# Fitting a minibinder to a major tail protein

Near the end of the major tail protein from Actinomycetota, a phenylalanine sits on a strand, where side chains from successive turns of a binder helix meet it. This protein is our target, and the binder is a 76-residue helical minibinder.

Target: MSTVPLTSYFSLKNATMQIDADNFEDAITSVNFSPSTSASTVRTINSNVLREQNTAEWGCEIGLVQDLAPAGLLRYLLDHEGERKDVKFVPVVDGPTIEAKLIISPAGIGGANDGTPATGSVTLAVVGKPTFVDPA

Starting binder: SEAELRANMEAYMEFSSGLLLMWKKLAEKRGMDSSFSDEVDAFLEKAEQWFDNGDYEKLKEGMEEAVEKFQDKLQA

Here is the predicted structure of the unmutated complex.
């Protein structure tokens, strides 16, 4: 199957992105919440299938600048691998917050030798699904 | 499979439409021209038609364009 690249991310010009209590929007180049779905089935001994349920398993793809500074996002992802962190993403000033609990994974380390900042991406598993919180 | 694709597109549509509806509320709170709300409503009706007809590529492309457009209008 030919893969068409996912090309649509939120604009981050005036967005904020907070992981736990730390703001990382300066290191983030893209944010995309993407569902994938698996079916689950509850069966009974009497041979009836109670219900086949399709539930989305969400991921959050984060594009980032590879900055190895001690307080940088790349180090953060390495240091907190496997931890569950609350994320708050506000794509529009004063708009709703997209909240999600993510399982942290390290991003790949590598880069180009062309003098531009190295970039990478990581897809973090979402615990459950992302939710919306209206502004106060 | 087709079932998996449809379920994924349904989840995508639900998430994205929820975002657009909340942005519609923001635009109304800001006192923006009613054309913003009208355009969101018209687009969501079209998106539902694409989903019902199985036109998932149109749904994906249209939603991506709409999110970008409406976000840009709210950032002005």
């Amino acid at each position: 199957m030919s893969t068409v690249p996912l090309t649509s991310y939120f604009s981050l010009k005036n967005a904020t992105m907070q992981i736990d209590a730390d703001n990382f929007e300066d290191a983030i180049t893209s944010v995309n919440f993407s569902p994938s779905t698996s079916a689950s089935t509850v069966r009974t001994i009497n041979s009836n299938v109670l219900r086949e349920q399709n539930t989305a398993e969400w991921g959050c793809e984060i594009g980032l600048v590879q900055d190895l500074a001690p307080a940088g996002l790349l180090r953060y992802l390495l240091d907190h691998e496997g931890e569950r962190k609350d994320v708050k993403f506000v794509p529009v000033v004063d708009g709703p917050t997209i909240e999600a609990k993510l399982i942290i994974s390290p991003a790949g380390i590598g880069g180009a030798n062309d003098g531009t900042p190295a970039t990478g991406s990581v897809t973090l598993a979402v615990v459950g699904k992302p939710t919306f919180v209206d502004p106060a | 499979s087709e079932a998996e694709l449809r379920a994924n597109m349904e989840a995508y549509m639900e998430f994205s439409s929820g975002l657009l509806l909340m942005w519609k509320k923001l635009a109304e709170k800001r006192g923006m021209d009613s054309s913003f709300s009208d355009e969101v409503d018209a687009f969501l009706e079209k998106a539902e038609q694409w989903f019902d007809n199985g036109d998932y590529e149109k749904l994906k492309e249209g939603m991506e364009e709409a999110v970008e457009k409406f976000q840009d209008k709210l950032q002005a």

That phenylalanine is the target's Phe132. The binder's first helix runs across it and the nearby strands, while its third helix meets the loops around the target's Phe10 and Val92. Every structure and outcome here is a computed estimate, and none has been measured.

Each mutant is compared with the parent, the best design so far. Mutations are always in the binder, and the residues they touch are always the target's.

## 1. Positions 7 and 8

In the first helix, alanine 7 touches Thr37, and asparagine 8 rests on Ser36 and hydrogen-bonds to Thr37. How is binding affected by changing alanine 7 to valine and asparagine 8 to glutamate?

Prediction: Positively, and this mutant becomes the parent. The binder's Val7 also reaches Asn54, Thr55 and Ala56, Glu8 keeps the old bonds, and Glu4 now touches Thr37. Valine's wider coverage may help, though the mutations are not separated.

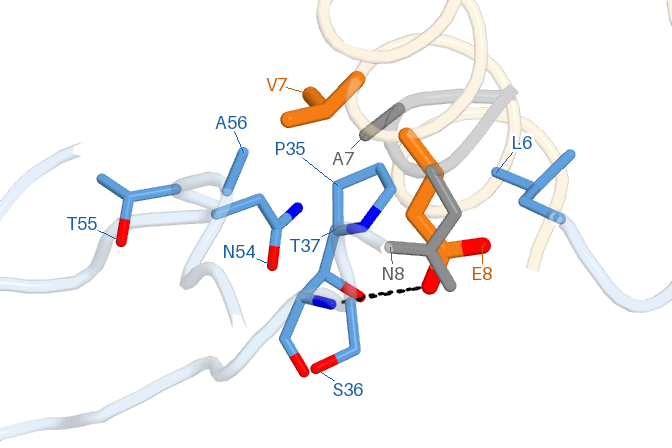
Alanine 7 to valine and asparagine 8 to glutamate near Thr37, with old side chains gray, new ones orange and target residues blue. Dashes in these pictures mark polar contacts in a single prediction; the text goes by what most predictions agree on, which may be fewer bonds.

## 2. Positions 15 and 26

Phenylalanine 15 nestles among Phe33, Trp58, Ile98, Pro130 and Phe132; leucine 26 leans on Asp94. If the parent takes phenylalanine 15 to asparagine and leucine 26 to glutamate, which way does binding move?

Prediction: Sharply downward, with no reliable placement on the target. Asparagine probably fills that hydrophobic pocket poorly, and glutamate may repel Asp94.

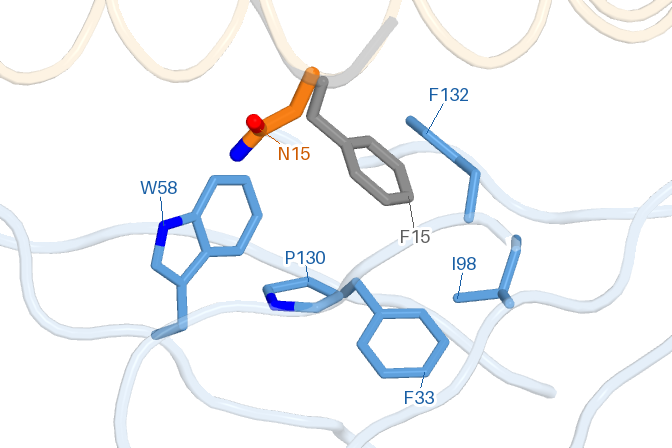
Phenylalanine 15 to asparagine, overlaid on the parent's pose by Phe33, Trp58 and Phe132.

## 3. Positions 5 and 8

Leucine 5 has no lasting contact, while glutamate 8 bonds to Thr37. Does a mutant with leucine 5 to methionine and glutamate 8 to arginine hold on more tightly?

Prediction: Seemingly not; its grip stays similar, and we keep the parent. Methionine touches Val4, and arginine bonds to the Val4 and Pro35 backbones instead of Thr37. The binder's Gln75 loses its bond to Ser11, so gains and losses may cancel.

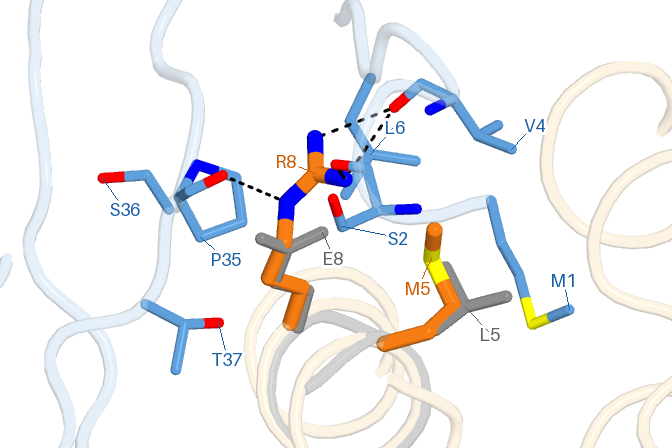
Leucine 5 to methionine and glutamate 8 to arginine near Val4, Pro35 and Thr37.

## 4. Positions 12 and 75

Tyrosine 12 lies against Leu6 and Pro35, and glutamine 75, ending the third helix, bonds to Ser11. What happens to binding with tyrosine 12 to histidine and glutamine 75 to aspartate?

Prediction: It likely goes up, and both are kept. Histidine retains only Pro35, and aspartate merely grazes the target. However, the binder's Glu64 now bonds to Tyr9 and its Gln71 touches Val92, so the benefit may come from better seating of the third helix.

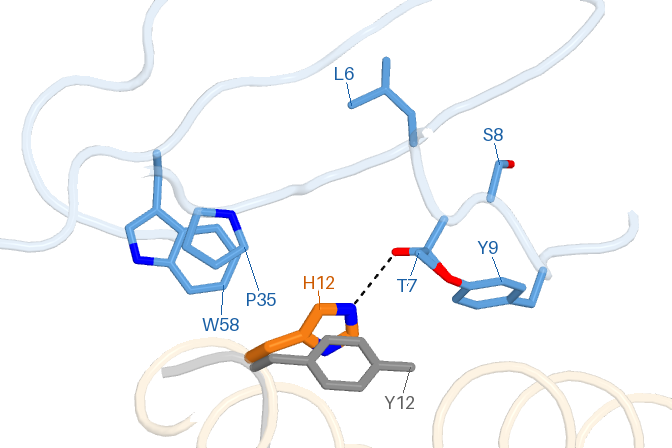
Tyrosine 12 to histidine beside Leu6, Tyr9 and Pro35.

## 5. Positions 15 and 64

Phenylalanine 15 occupies the pocket by Trp58, and glutamate 64 bonds to Tyr9. How do phenylalanine 15 to alanine and glutamate 64 to tryptophan affect binding?

Prediction: Very negatively; no convincing complex emerges. Alanine would leave the pocket mostly empty, and tryptophan could crowd the Tyr9 loop.

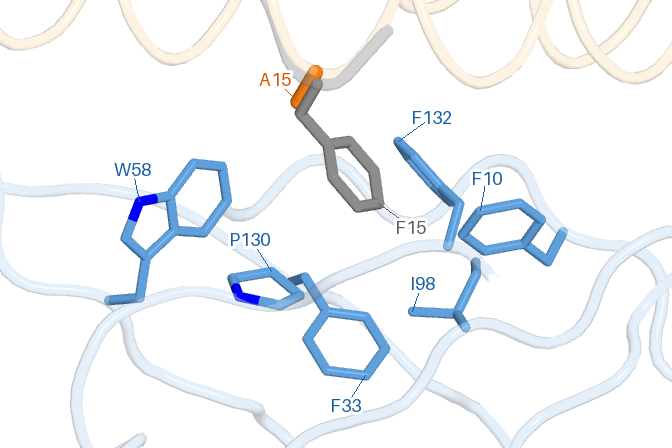
Phenylalanine 15 to alanine, overlaid on the parent's pose among Phe10, Trp58 and Phe132.

## 6. Positions 22, 67 and 68

Methionine 22 covers Pro96, Phe132 and Asp134. In the third helix, valine 67 touches Phe10 and glutamate 68 brushes Tyr9. Suppose we change methionine 22 to tyrosine, valine 67 to threonine and glutamate 68 to aspartate: where does binding go?

Prediction: Upward, most likely, giving a new parent. Tyrosine keeps methionine's neighbors and adds a hydrogen bond to Asp134, threonine stays on Phe10, and aspartate makes no steady contact. A ring with a polar tip plausibly suits this partly oily, partly charged patch, though credit belongs to the set.

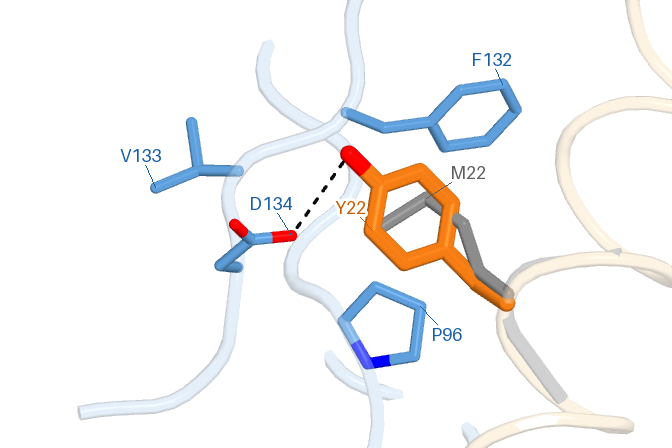
Methionine 22 to tyrosine against Pro96, Phe132 and Asp134.

## 7. Positions 18, 19 and 64

Glycine 18 skims Phe132, leucine 19 sits against Phe10 and Phe132, and glutamate 64 now has no steady partner. Do glycine 18 to alanine, leucine 19 to tyrosine and glutamate 64 to aspartate tighten the hold?

Prediction: Seemingly not; it loosens greatly, and the pose becomes uncertain. Extra bulk at 18 or 19 may push the helix off Phe132.

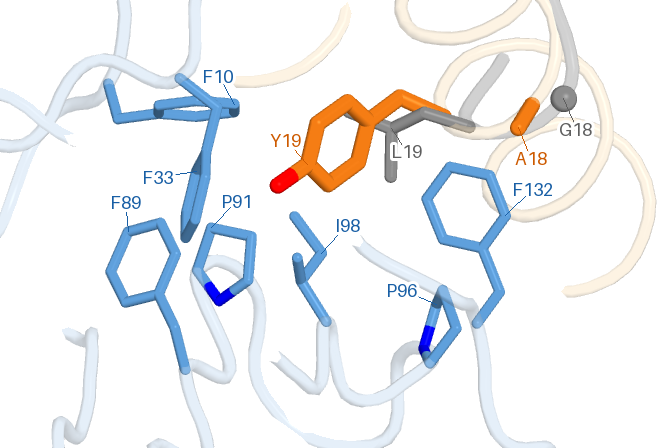
Glycine 18 to alanine and leucine 19 to tyrosine, overlaid on the parent's pose by Phe10 and Phe132.

## 8. Positions 26, 64 and 76

Leucine 26 touches Asp94, while glutamate 64 and the terminal alanine 76 lack steady contacts. What becomes of binding with leucine 26 to phenylalanine, glutamate 64 to glutamine and alanine 76 to glutamine?

Prediction: It likely rises, and all three carry forward. Phenylalanine spreads over Asp94, Gly95, Pro96 and Pro135, glutamine 64 bonds to the Tyr9 backbone, and glutamine 76 stays free. The binder's Lys25 forms a salt bridge with Asp134, while its Tyr22 and Arg30 lose hydrogen bonds. Rings pack well on prolines, which may contribute.

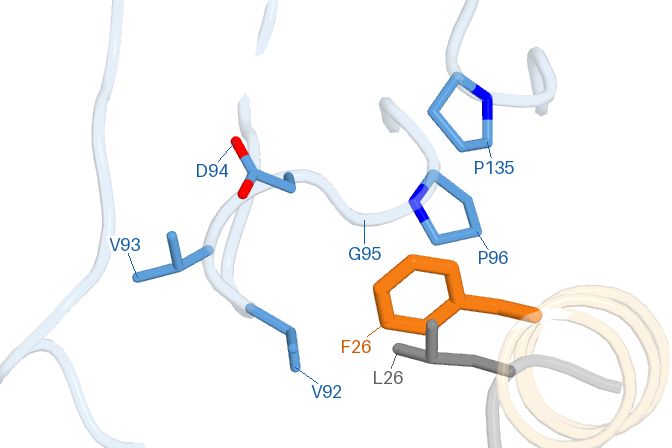
Leucine 26 to phenylalanine beside Asp94, Pro96 and Pro135.

## 9. Positions 4 and 67

Glutamate 4 touches Thr37 and makes a backbone hydrogen bond with it; threonine 67 rests on Phe10. How does binding respond to glutamate 4 to alanine and threonine 67 to isoleucine?

Prediction: It hardly does, so the parent stands. Both keep their neighbors, although the bond at 4 disappears. The binder's Met9 and His12 gain Leu6, and His12 bonds to the Thr7 backbone, perhaps compensating.

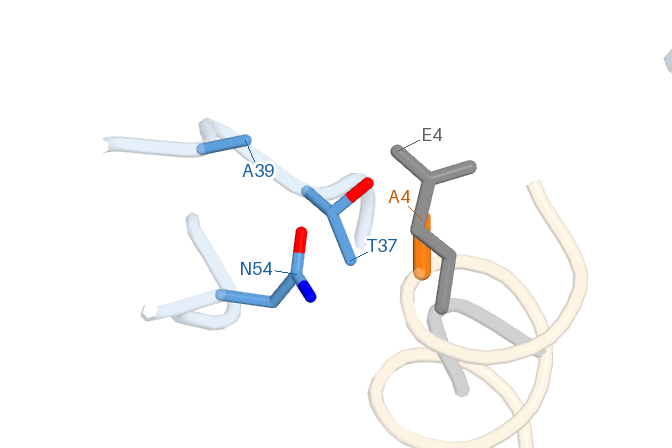
Glutamate 4 to alanine near Thr37 and Asn54.

## 10. Positions 15, 26 and 68

Phenylalanine 15 fills its pocket, now touching Phe10 too; phenylalanine 26 covers Pro96 and Pro135; aspartate 68 grazes Tyr9. With phenylalanine 15 to valine, phenylalanine 26 to tyrosine and aspartate 68 to isoleucine, which way does binding shift?

Prediction: Steeply downward, without a dependable pose. Valine is hydrophobic but may be too short for the pocket, and the other mutations could share the blame.

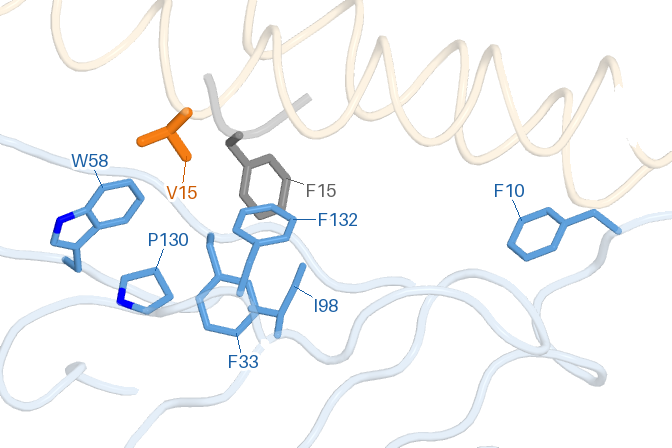
Phenylalanine 15 to valine among Phe33, Trp58 and Phe132.

## 11. Positions 12, 22, 29 and 64

Histidine 12 touches Pro35, tyrosine 22 spans Pro96 and Phe132 through Asp134, lysine 29 is free, and glutamine 64 bonds to Tyr9. Is the grip firmer with histidine 12 to phenylalanine, tyrosine 22 to glutamate, lysine 29 to arginine and glutamine 64 to glycine?

Prediction: Seemingly not; it weakens. Phenylalanine adds Leu6 and arginine brushes Asp134 and Pro135, but glutamate brings like charge near Asp134 and glycine gives up the Tyr9 bond. Either could be costly.

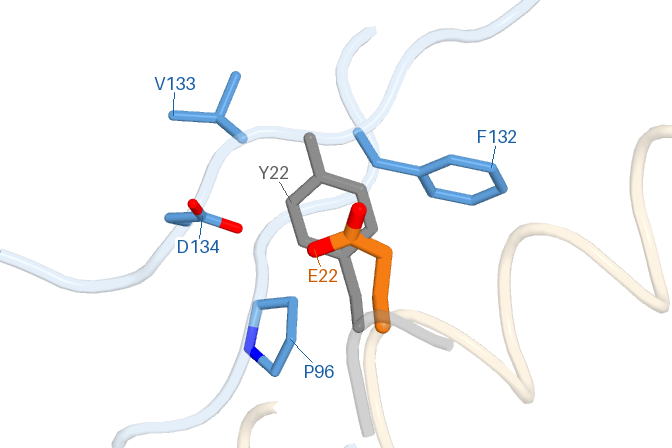
Tyrosine 22 to glutamate beside Phe132 and Asp134.

## 12. Positions 15 and 71

Phenylalanine 15 sits in its pocket, and glutamine 71, in the third helix, bonds to the Ser11 and Pro91 backbones. What happens with phenylalanine 15 to tryptophan and glutamine 71 to valine?

Prediction: Binding likely plunges, and no trustworthy pose is found. Tryptophan may overfill the pocket, and valine's side chain cannot supply glutamine's hydrogen bonds.

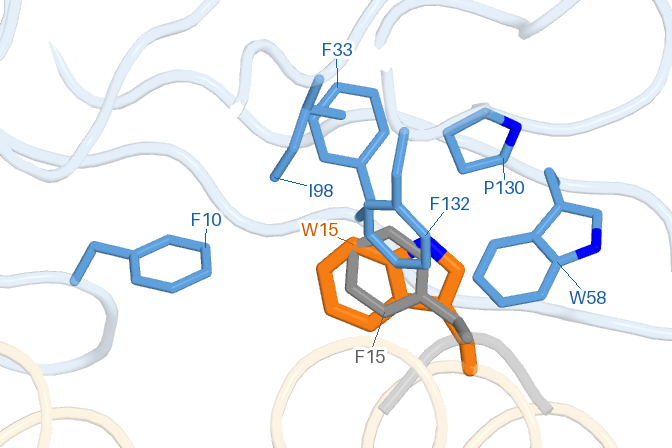
Phenylalanine 15 to tryptophan among Phe10, Trp58 and Phe132.

## 13. Positions 22 and 60

Tyrosine 22 lies over Pro96 and Phe132 through Asp134, and lysine 60, in the third helix, touches Val4. How is binding affected by tyrosine 22 to glutamate and lysine 60 to alanine?

Prediction: It isn't, really, and the parent stays. Glutamate keeps Pro96 and Phe132 but again approaches Asp134, and alanine only skims Val4 through Leu6. The binder's Glu8 and Met9 gain Leu6 as its Phe26 loses Pro135. Glutamate is tolerable here, so it seems unlikely to explain mutant 11 alone.

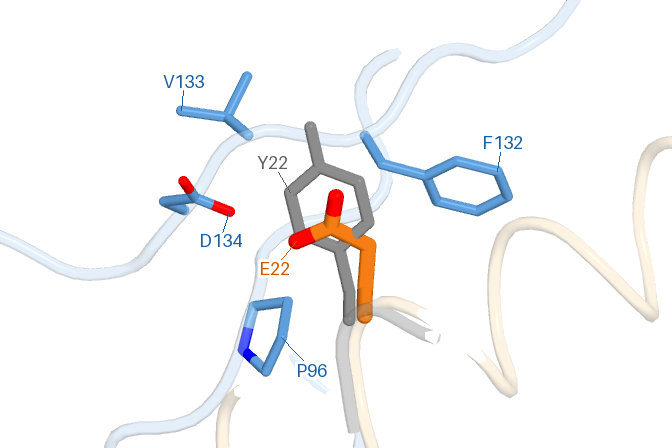
Tyrosine 22 to glutamate near Pro96, Val133 and Asp134.

## 14. Positions 4, 8, 49 and 60

Glutamates 4 and 8 bond to Thr37, glutamine 49 in the second helix is free, and lysine 60 touches Val4. Given glutamate 4 to alanine, glutamate 8 to lysine, glutamine 49 to lysine and lysine 60 to alanine, where does binding move?

Prediction: Upward, most likely, and we keep all four. The bonds from 4 and 8 vanish, lysine 8 lies along Leu6 and Pro35, lysine 49 stays free, and alanine 60 makes only glancing contact. The binder's Met9 and His12 gain Leu6, and His12 bonds to the Thr7 backbone. Mutant 9 shows similar gains without improving, so contacts only partly explain this.

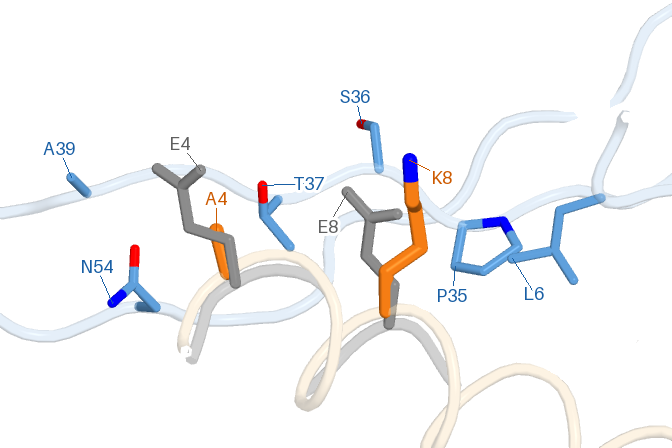
Glutamate 4 to alanine and glutamate 8 to lysine near Leu6, Pro35 and Thr37.

## 15. Positions 12 and 74

Histidine 12 sits between Leu6 and Pro35 and bonds to Thr7, while leucine 74, late in the third helix, touches Val92. Do histidine 12 to lysine and leucine 74 to lysine strengthen the hold?

Prediction: Seemingly not; it slackens drastically, leaving no credible pose. Both mutations put a flexible, charged chain against nonpolar surface, a probable mismatch.

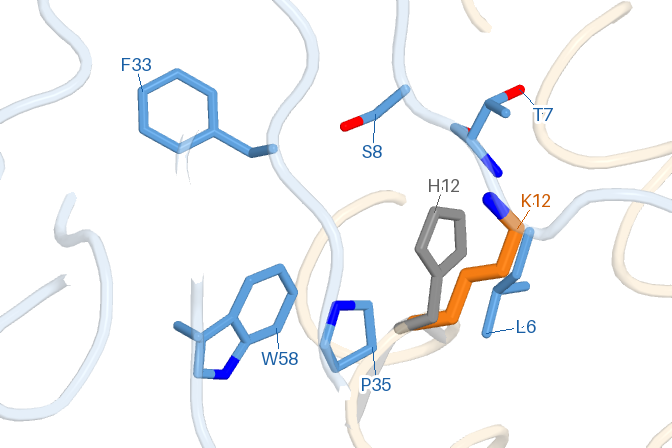
Histidine 12 to lysine, overlaid on the parent's pose by Leu6, Thr7 and Pro35.

## 16. Positions 4, 11 and 26

Alanine 4 touches Thr37, alanine 11 meets Pro35 and Trp58, and phenylalanine 26 covers Asp94 through Pro96 and Pro135. What happens to binding with alanine 4 to serine, alanine 11 to tyrosine and phenylalanine 26 to tyrosine?

Prediction: It likely falls a long way, with no settled placement. Tyrosine may not fit at 11. Tyrosine 26 also appears in mutant 10, making it suspect, but it is never tested alone.

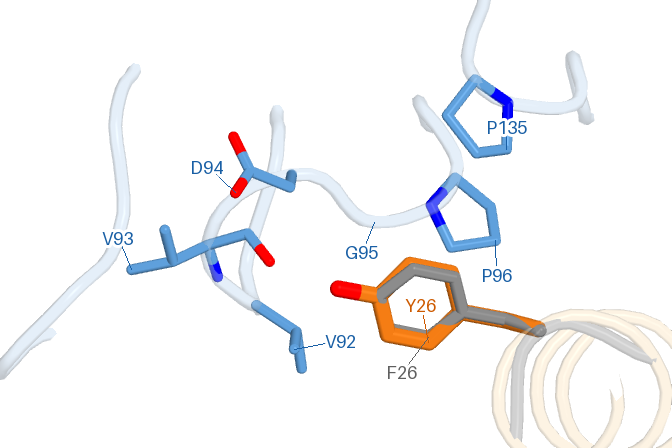
Phenylalanine 26 to tyrosine, overlaid on the parent's pose by Asp94, Pro96 and Pro135.

## 17. Positions 12 and 64

Histidine 12 bonds to the Thr7 backbone, and glutamine 64 now bonds to Thr7 and the Ser8 and Tyr9 backbones. How do histidine 12 to phenylalanine and glutamine 64 to glutamate affect binding?

Prediction: Very negatively. Phenylalanine rests on Ser8, Tyr9 and Pro35 without a hydrogen bond, and glutamate loses steady contact, even as the binder's Asp68 gains a salt bridge to Lys13. Earlier parents carry glutamate 64, so the likely problem is removing both side chains' hydrogen-bond donors from this loop together.

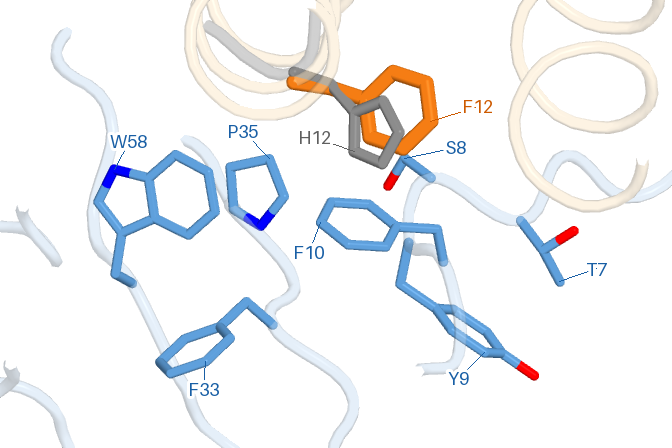
Histidine 12 to phenylalanine near Thr7, Tyr9 and Pro35.

## 18. Positions 25, 57 and 61

Lysine 25 pairs with Asp134, and glutamates 57 and 61, in the third helix, touch Val4. If we change lysine 25 to glycine, glutamate 57 to glutamine and glutamate 61 to serine, which way does binding go?

Prediction: Far downward, most likely. The salt bridge disappears and contact with Val4 fades, while the binder's Tyr22 loses Val133 and its Phe26 loses Pro135. Glycine may also destabilize the helix.

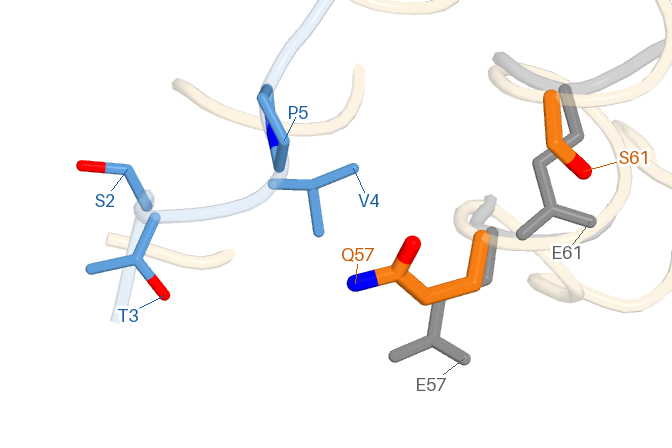
Glutamate 57 to glutamine and glutamate 61 to serine near Val4 and Pro5.

## What the target wants

The best design is mutant 14, which accumulates the changes of mutants 1, 4, 6 and 8 and is predicted to bind far better than the start.

Final binder: SEAALRVKMEAHMEFSSGLLLYWKKFAEKRGMDSSFSDEVDAFLEKAEKWFDNGDYEKLAEGMQEATDKFQDKLDQ

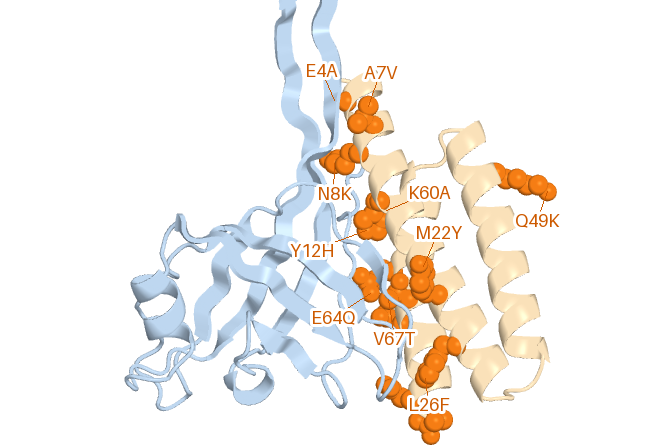
The final complex, with the target pale blue, the binder pale orange and side chains that differ from the start as orange spheres.

The predictions favor a hydrophobic stripe along the binder's first helix. Its Phe15 fills the pocket by the target's Trp58 and Phe132, its Leu19 and Trp23 cover the target's Phe10, and its Tyr22 and Phe26 lie over the target's Pro96. Small residues at binder positions 11 and 18 seem to let the helix approach closely, with valine at 7 covering the strands.

Around that stripe, they favor hydrogen-bond donors at binder positions 12, 64 and 71 for the target's loop backbone, lysine at 25 opposite the target's Asp134, and leucine at 74 against its Val92. Binder positions 4, 8, 22 and 67 appear more forgiving.

Although the mutations always come in groups, the predictions argue against replacing the binder's Phe15, adding bulk at 11, 18 or 19, placing lysine at 12 and 74, or stripping away the polar contacts at the edges of the interface.